The target is a DUF72 domain-containing protein from Dermacoccus, possibly a single domain of it.

Target sequence: MSTATRAQLRLGTSGWTYASWKGTVYPAGVADRVRLEYYAANLFDTVELNAGYYRWPALTSFEGWHRRQPDGFRMTVKAPKGLTHVGRLTALDEWLPHITPALDALGDRLGLFLVQLPPALQRDDALLDAFLTAMPSRFDIAV

Starting minibinder sequence: EVIDIPLSAGKDLVIFFYPDDPDRPPRVEGADGEEAAAVVEVLQARTRGGDPFRFEVTPDRIRIEIS

Here is the predicted structure of the unmutated complex.
């Protein structure tokens, strides 16, 4: 092993439930309810959970996703639209009680917390810095 | 076809692509701009064409195999 940290590639898709994959990428014997397990074991090293962008899942969903992922697999979580586009990063206090337990429930399966910003907000360095400072430091945030 | 893209040592890359939206460029996190752009260019060209590909990572490069 070199003295430098070894580079790793995690490749994945946004979501894992593509209709065109049924019967092709997912063999006919793979039930819908085990698609994440199949995806993580056979197809990719990571996935972006994008459904929470539109409707934030219940905590039990995140707990289930933690149990279903093997070691080394990572789930990146896209920040809710209510935080990034509607609230324009100013509603973090309202969102943290929902986000923090969910990301903690993923534990060592958590990849990035992905904050996709509208273009106008990308230019507000002070607001972005305040947001990043207010987020728990244990989460790896990508903007 | 085999494409080698040099990597900076010790950096992780995270790449997401969008199977149902072939015009949307892949998202690349954790790479410097030149490494990310090279990866995105290859993936966009092949995603639009529907070509299968695989990745192999070594400490100093990404290898993209296109079958």
């Amino acid at each position: 092993m070199s003295t430098a940290t070894r580079a790793q590639l995690r490749l994945g898709t946004s979501g894992w439930t593509y209709a065109s994959w049924k019967g092709t990428v997912y063999p006919a014997g793979v039930a819908d309810r085990v698609r994440l397990e199949y995806y993580a074991a056979n197809l990719f090293d990571t996935v972006e959970l994008n459904a929470g962008y539109y409707r934030w899942p219940a905590l039990t969903s995140f707990e289930g996703w933690h149990r279903r992922q093997p070691d080394g697999f990572r789930m990146t979580v896209k920040a809710p639209k209510g935080l990034t586009h509607v609230g324009r990063l100013t509603a973090l206090d309202e969102w943290l009680p929902h986000i923090t337990p969910a990301l903690d429930a993923l534990g060592d399966r958590l990849g990035l917390f992905l904050v996709q910003l509208p273009p106008a907000l990308q230019r507000d360095d002070a607001l972005l810095d305040a947001f990043l400072t207010a987020m728990p430091s244990r989460f790896d945030i990508a903007v | 076809e085999v494409i080698d893209i040099p990597l900076s040592a010790g950096k992780d890359l995270v790449i997401f692509f969008y199977p149902d939206d072939p015009d949307r460029p892949p998202r690349v996190e954790g790479a410097d701009g030149e490494e990310a752009a090279a990866v995105v260019e290859v993936l966009q060209a092949r995603t639009r064409g529907g070509d299968p590909f695989r990745f192999e990572v070594t400490p100093d490069r990404i290898r993209i195999e296109i079958s």

All structures and binding effects described here are computed, not measured.

The first step changes binder Ile15 to Arg. This second-strand isoleucine packs against target Leu9 and Leu11, and its backbone hydrogen-bonds to target Arg10 and Gly12. The variant scores below the starting design, which remains the baseline. No reliable binding pose emerges, probably because a charged side chain suits the two leucines poorly.

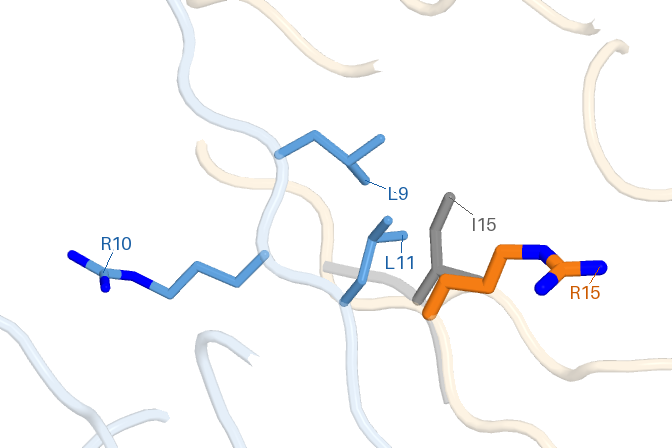
Ile15 to Arg beside target Leu9, Arg10 and Leu11, with the old side chain gray, the new one orange and target residues blue. These views use one predicted model apiece and draw its polar contacts as dashes; a bond that most other predictions lack is treated as absent in the text.

Next comes Ile62 to Leu in the binder's fifth strand, where the isoleucine only grazes target Leu9. The modelled interface improves, and Leu62 enters the baseline. It too only grazes Leu9, but binder Val57 gains contact with target Ala7, while binder Phe17 loses its packing on target Thr13 and Phe44. The benefit may come indirectly, through a shift in packing.

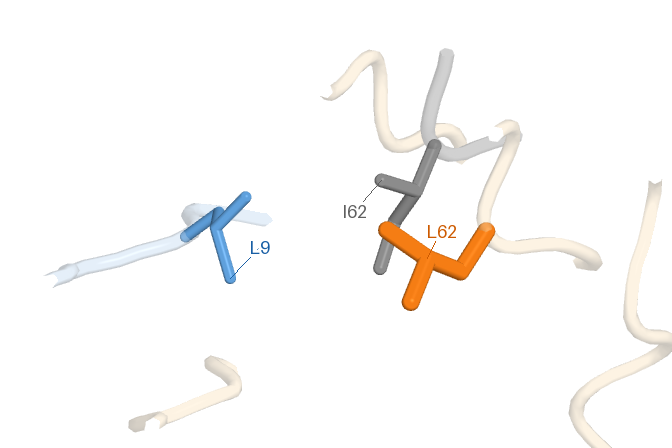
Ile62 to Leu, with target Leu9.

The third step combines Phe16 to Tyr and Phe17 to Ile in the binder's second strand. Phe16 covers target Gly12, Thr13, Thr46, Val47, Glu48 and Thr76, while Phe17 forms backbone hydrogen bonds with target Gly12 and Ser14. Predicted affinity decreases. Tyr16 keeps the packing and adds hydrogen bonds to Thr46 and Thr76, and Ile17 keeps the backbone bonds and meets Thr13. However, binder Asp12 loses its bond to target Gln8, and binder Val57 leaves target Ala7. These losses may outweigh the gains, though neither change can be blamed individually.

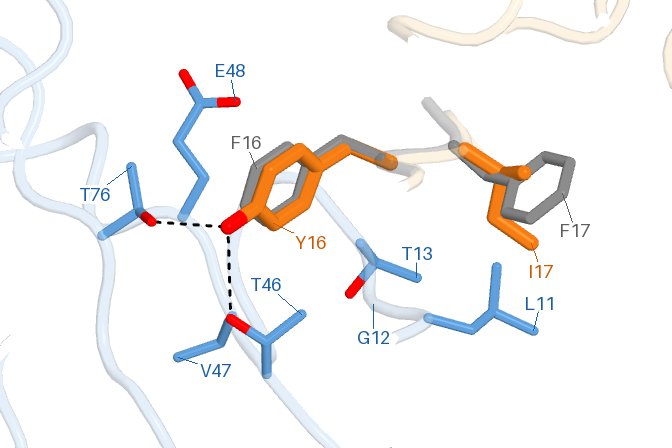
Phe16 to Tyr and Phe17 to Ile, with target Leu11 to Thr13, Thr46 to Glu48, and Thr76.

Binder Lys11, a loop residue that brushes target Ala7 and Gln8, is then changed to Gln. This ranks worse than the baseline. The glutamine is just as peripheral. Binder Phe17 gains packing on target Leu11, Gly12 and Thr13, but binder Phe55 loses target Leu9, a hydrophobic contact that may matter more.

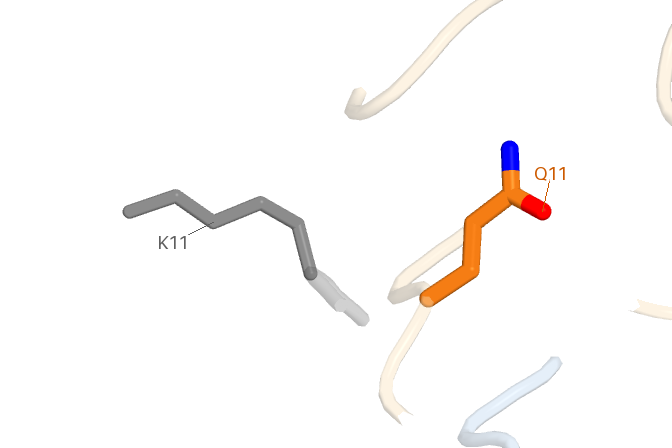
Lys11 to Gln, with no target residue near enough to be drawn.

In the fifth step, binder Asp12, which hydrogen-bonds to the backbone of target Gln8, becomes Ser. The modelled interface deteriorates. Serine makes little contact with Gln8, although binder Lys11 gains a backbone bond to it. Loss of the aspartate's bond may contribute, but so may serine's small size and modest preference for strands.

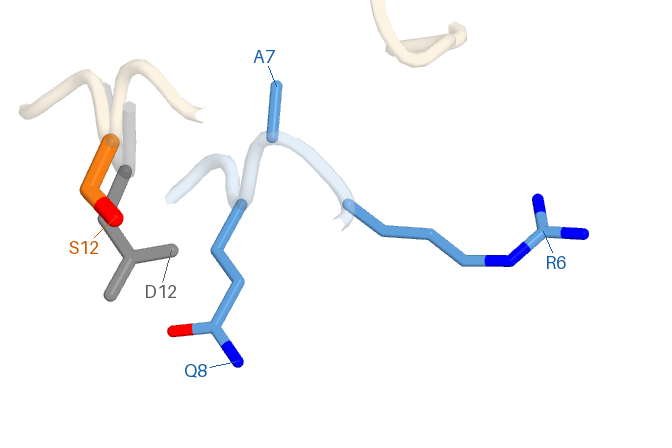
Asp12 to Ser, with target Arg6, Ala7 and Gln8.

The sixth step pairs Val14 to Lys with Asp20 to Phe. Binder Val14, in the second strand, lightly touches target Arg10 and Thr46, and binder Asp20 rests on target Tyr18 from a loop. The pair scores far below the baseline, and the binder has no dependable placement. Lysine could be repelled by Arg10, or phenylalanine could disturb the loop, but the effects cannot be separated.

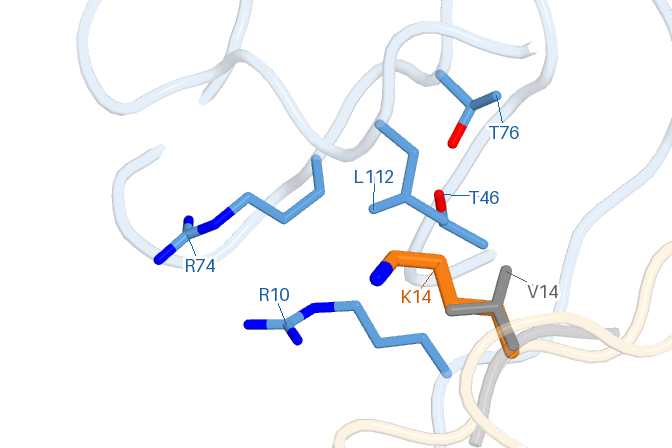
Val14 to Lys, with target Arg10, Thr46, Arg74, Thr76 and Leu112.

The seventh step changes Val57 to Leu in the binder's fourth strand, where valine packs against target Ala7, Gln8 and Leu9. Predicted affinity increases, and Leu57 is carried forward. It touches the same residues, so its longer hydrophobic side chain probably fills the space against them more fully.

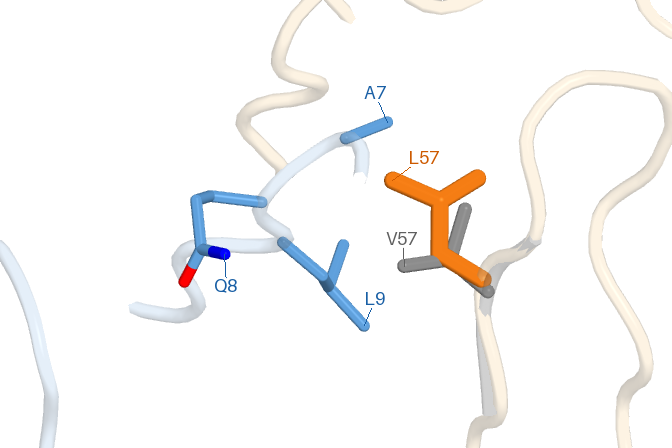
Val57 to Leu, with target Ala7, Gln8 and Leu9.

Asp12 to Thr and Val14 to Thr follow together. Binder Asp12 now both packs on and hydrogen-bonds to target Gln8, while binder Val14 skims target Arg10 and Thr46. The result ranks about level with the baseline, which is retained. Thr12 keeps the packing without the bond, and Thr14 touches as lightly as valine did. The aspartate's bond thus seems dispensable, perhaps because threonine's branched side chain suits a strand.

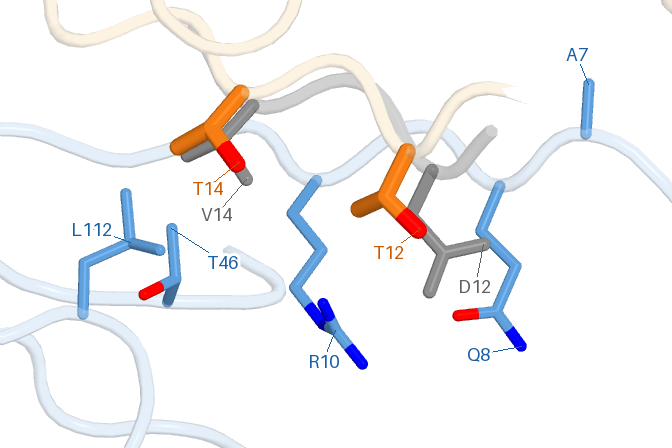
Asp12 to Thr and Val14 to Thr, with target Ala7, Gln8, Arg10, Thr46 and Leu112.

The ninth step makes the changes Leu13 to Lys and Asp20 to Gln. Binder Leu13 packs on target Leu9 and forms backbone bonds with target Gln8 and Arg10, while binder Asp20 lies against target Tyr18. Predicted affinity decreases sharply. Both new residues keep these contacts, and binder Phe17 gains packing on target Leu11 through Thr13, but binder Phe55 loses target Leu9 and binder Leu57 loses target Ala7. A charge may unsettle the hydrophobic cluster around Leu9, although Gln20 could also be responsible.

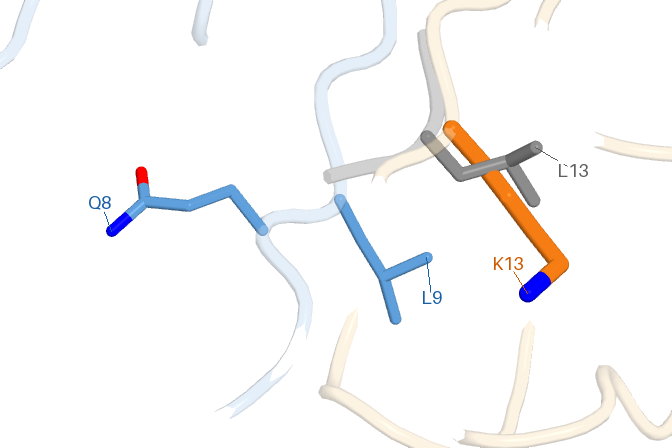
Leu13 to Lys, with target Gln8 and Leu9.

The binder's own Tyr18, a loop residue packed on target Ser14, is next changed to Asp. The variant ranks worse. Aspartate gives up that packing and only brushes the target's Tyr18. Binder Asp20 gains a hydrogen bond to target Ser20, and binder Arg24 no longer lies near the like-charged target Lys78, but these apparently do not make up for losing the ring.

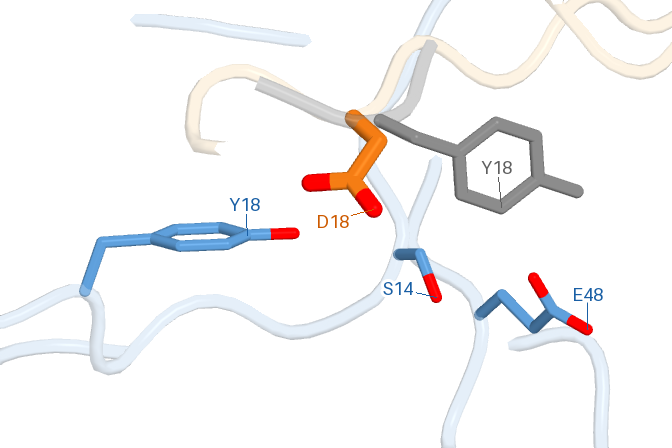
Binder Tyr18 to Asp, with target Ser14, Tyr18 and Glu48.

In the eleventh step, Glu29 to Phe alters a residue of the binder's third strand that packs on target Leu112 and Ala142. Predicted affinity is essentially unchanged, so Glu29 stays. The ring keeps both contacts and reaches target Leu114, but binder Arg27 loses its packing there, so one contact may simply replace another.

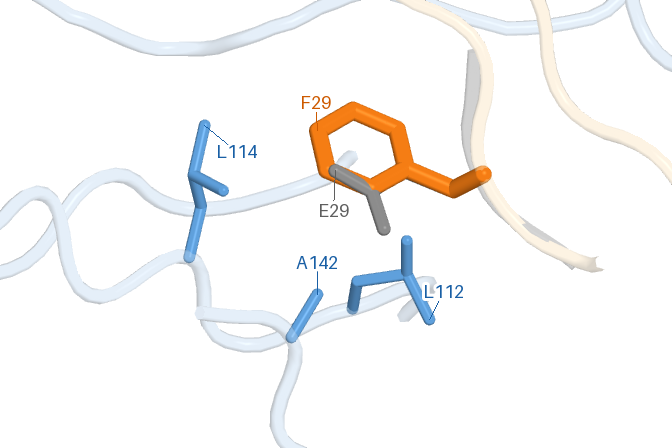
Glu29 to Phe, with target Leu112, Leu114 and Ala142.

Val14 to Thr is then tried alone, at the binder position that skims target Arg10 and Thr46. It scores on a par with the baseline and is not adopted. Threonine has nearly the shape of valine and makes the same faint contacts, which suggests that Thr12 was also roughly neutral in the eighth step.

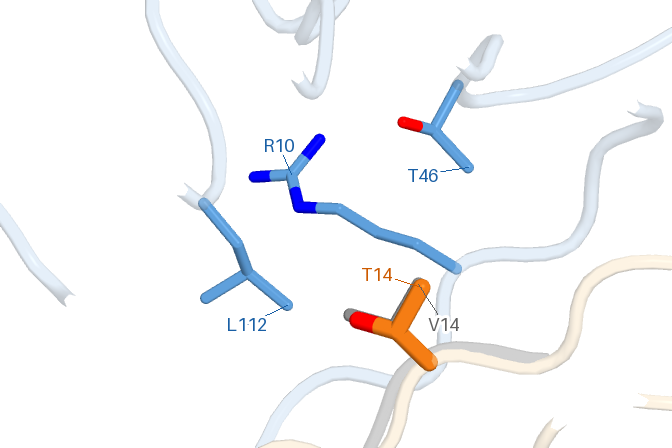
Val14 to Thr, with target Arg10, Thr46 and Leu112.

The thirteenth step joins Gly49 to Pro with Leu57 to Val. Binder Gly49 sits in the helix without lasting target contact, whereas binder Leu57 packs on target Ala7, Gln8 and Leu9. The modelled interface deteriorates. Pro49 makes no steady contact either, and Val57 lacks the packing on Gln8. This agrees with the earlier preference for Leu57, though proline may also strain the helix.

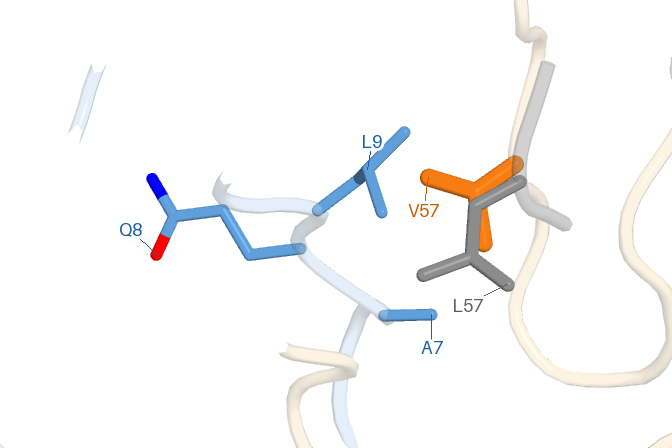
Leu57 to Val, with target Ala7, Gln8 and Leu9.

Next, Ile66 to Pro changes a residue in the binder's fifth strand that has no steady contact with the target. This scores below the baseline. Proline also stays clear of the target, so contacts offer no explanation. Lacking a backbone amide hydrogen, it may weaken the binder's own sheet.

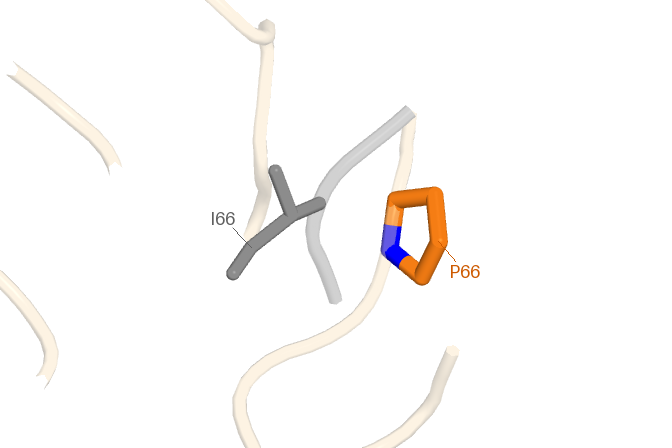
Ile66 to Pro, with no target residue within drawing range.

The fifteenth step combines Gly10 to Arg and Leu62 to Tyr. In the baseline, binder Gly10 grazes target Ala7 from a loop, and binder Leu62 grazes target Leu9. The variant ranks far worse and yields no trustworthy pose. Tyrosine might crowd the binder's core, or arginine might suit the loop poorly, and either could account for the result.

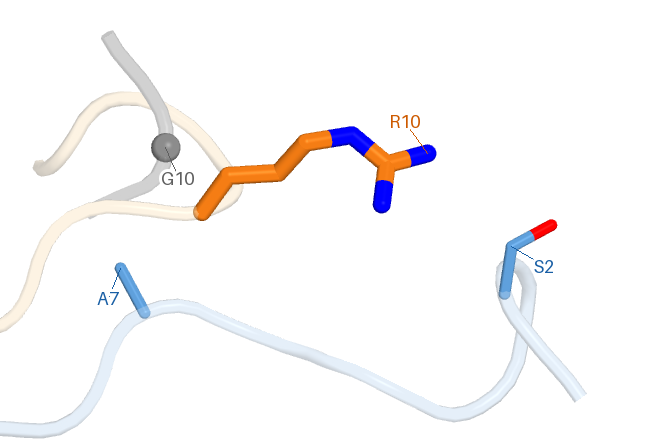
Gly10 to Arg, with target Ser2 and Ala7.

Binder Glu29, packed against target Leu112 and Ala142, is now changed to Ile. The modelled interface is about as good as before, and the baseline stands. Isoleucine keeps only the Leu112 contact. With Glu, Phe and Ile performing alike, added hydrophobicity seems to bring little here.

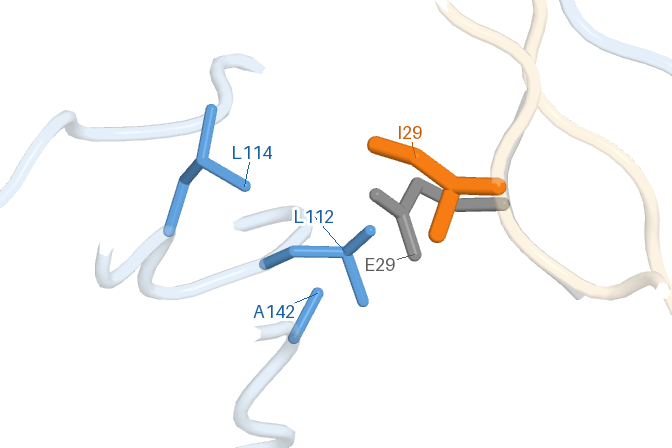
Glu29 to Ile, with target Leu112, Leu114 and Ala142.

The seventeenth step pairs Gly10 to Val with Asp12 to Thr. Binder Gly10 makes slight contact with target Ala7, and binder Asp12 packs on and hydrogen-bonds to target Gln8. The pair scores above the baseline, and both changes are kept. Val10 only brushes Ala7, and Thr12 only brushes target Gln8 and Arg10, but binder Lys11 gains a backbone bond to Gln8 and binder Pro59 packs on Ala7. The branched residues may steady this end of the strand. Since Thr12 seemed neutral earlier, Val10 may matter, but it is never tested alone.

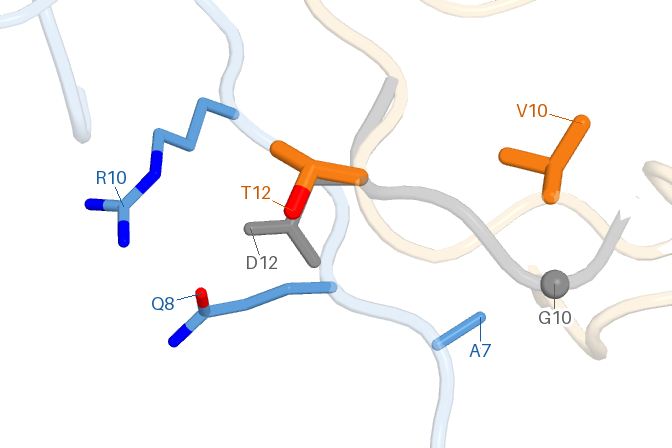
Gly10 to Val and Asp12 to Thr, with target Ala7, Gln8 and Arg10.

The best design overall carries Val10, Thr12, Leu57 and Leu62. It ranks far better than the start, and its interface is predicted with confidence.

Final sequence: EVIDIPLSAVKTLVIFFYPDDPDRPPRVEGADGEEAAAVVEVLQARTRGGDPFRFELTPDRLRIEIS

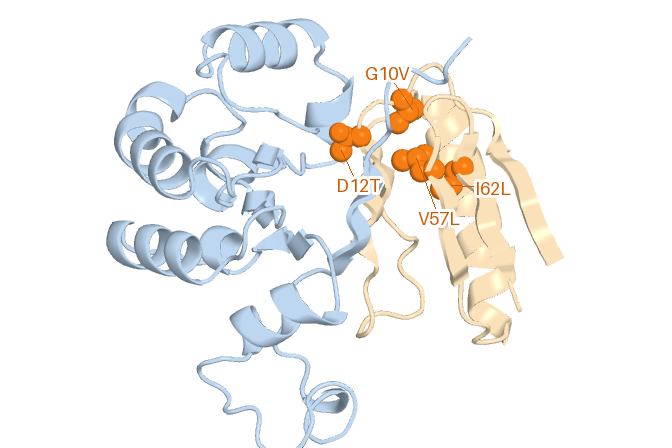
The final complex, with the target pale blue, the binder pale orange and side chains that differ from the start as orange spheres.

Against this target, the predictions favor a binder strand paired along the target's backbone, with binder residues 11, 13, 15 and 17 hydrogen-bonding to target Gln8, Arg10, Gly12 and Ser14. They favor hydrophobic side chains around target Leu9 and Leu11, supplied by binder Leu13, Ile15, Phe55 and Leu57, with Leu preferred to Val at 57 and to Ile at the supporting position 62. Branched Val10 and Thr12 are favored as a pair.

Further along, binder Phe16 covers the patch around target Thr46 and Thr76, binder Tyr18 is preferred to Asp against target Ser14, and binder Pro19 and Asp20 rest on target Tyr18. Binder position 14 tolerates Val or Thr, and position 29 tolerates Glu, Phe or Ile. The predictions disfavor Arg15, Gln11, Ser12 and Pro66 in the binder. Evidence from paired changes also suggests caution with Lys at 13 or 14, with replacing Asp20, and with bulky residues at 10 or 62.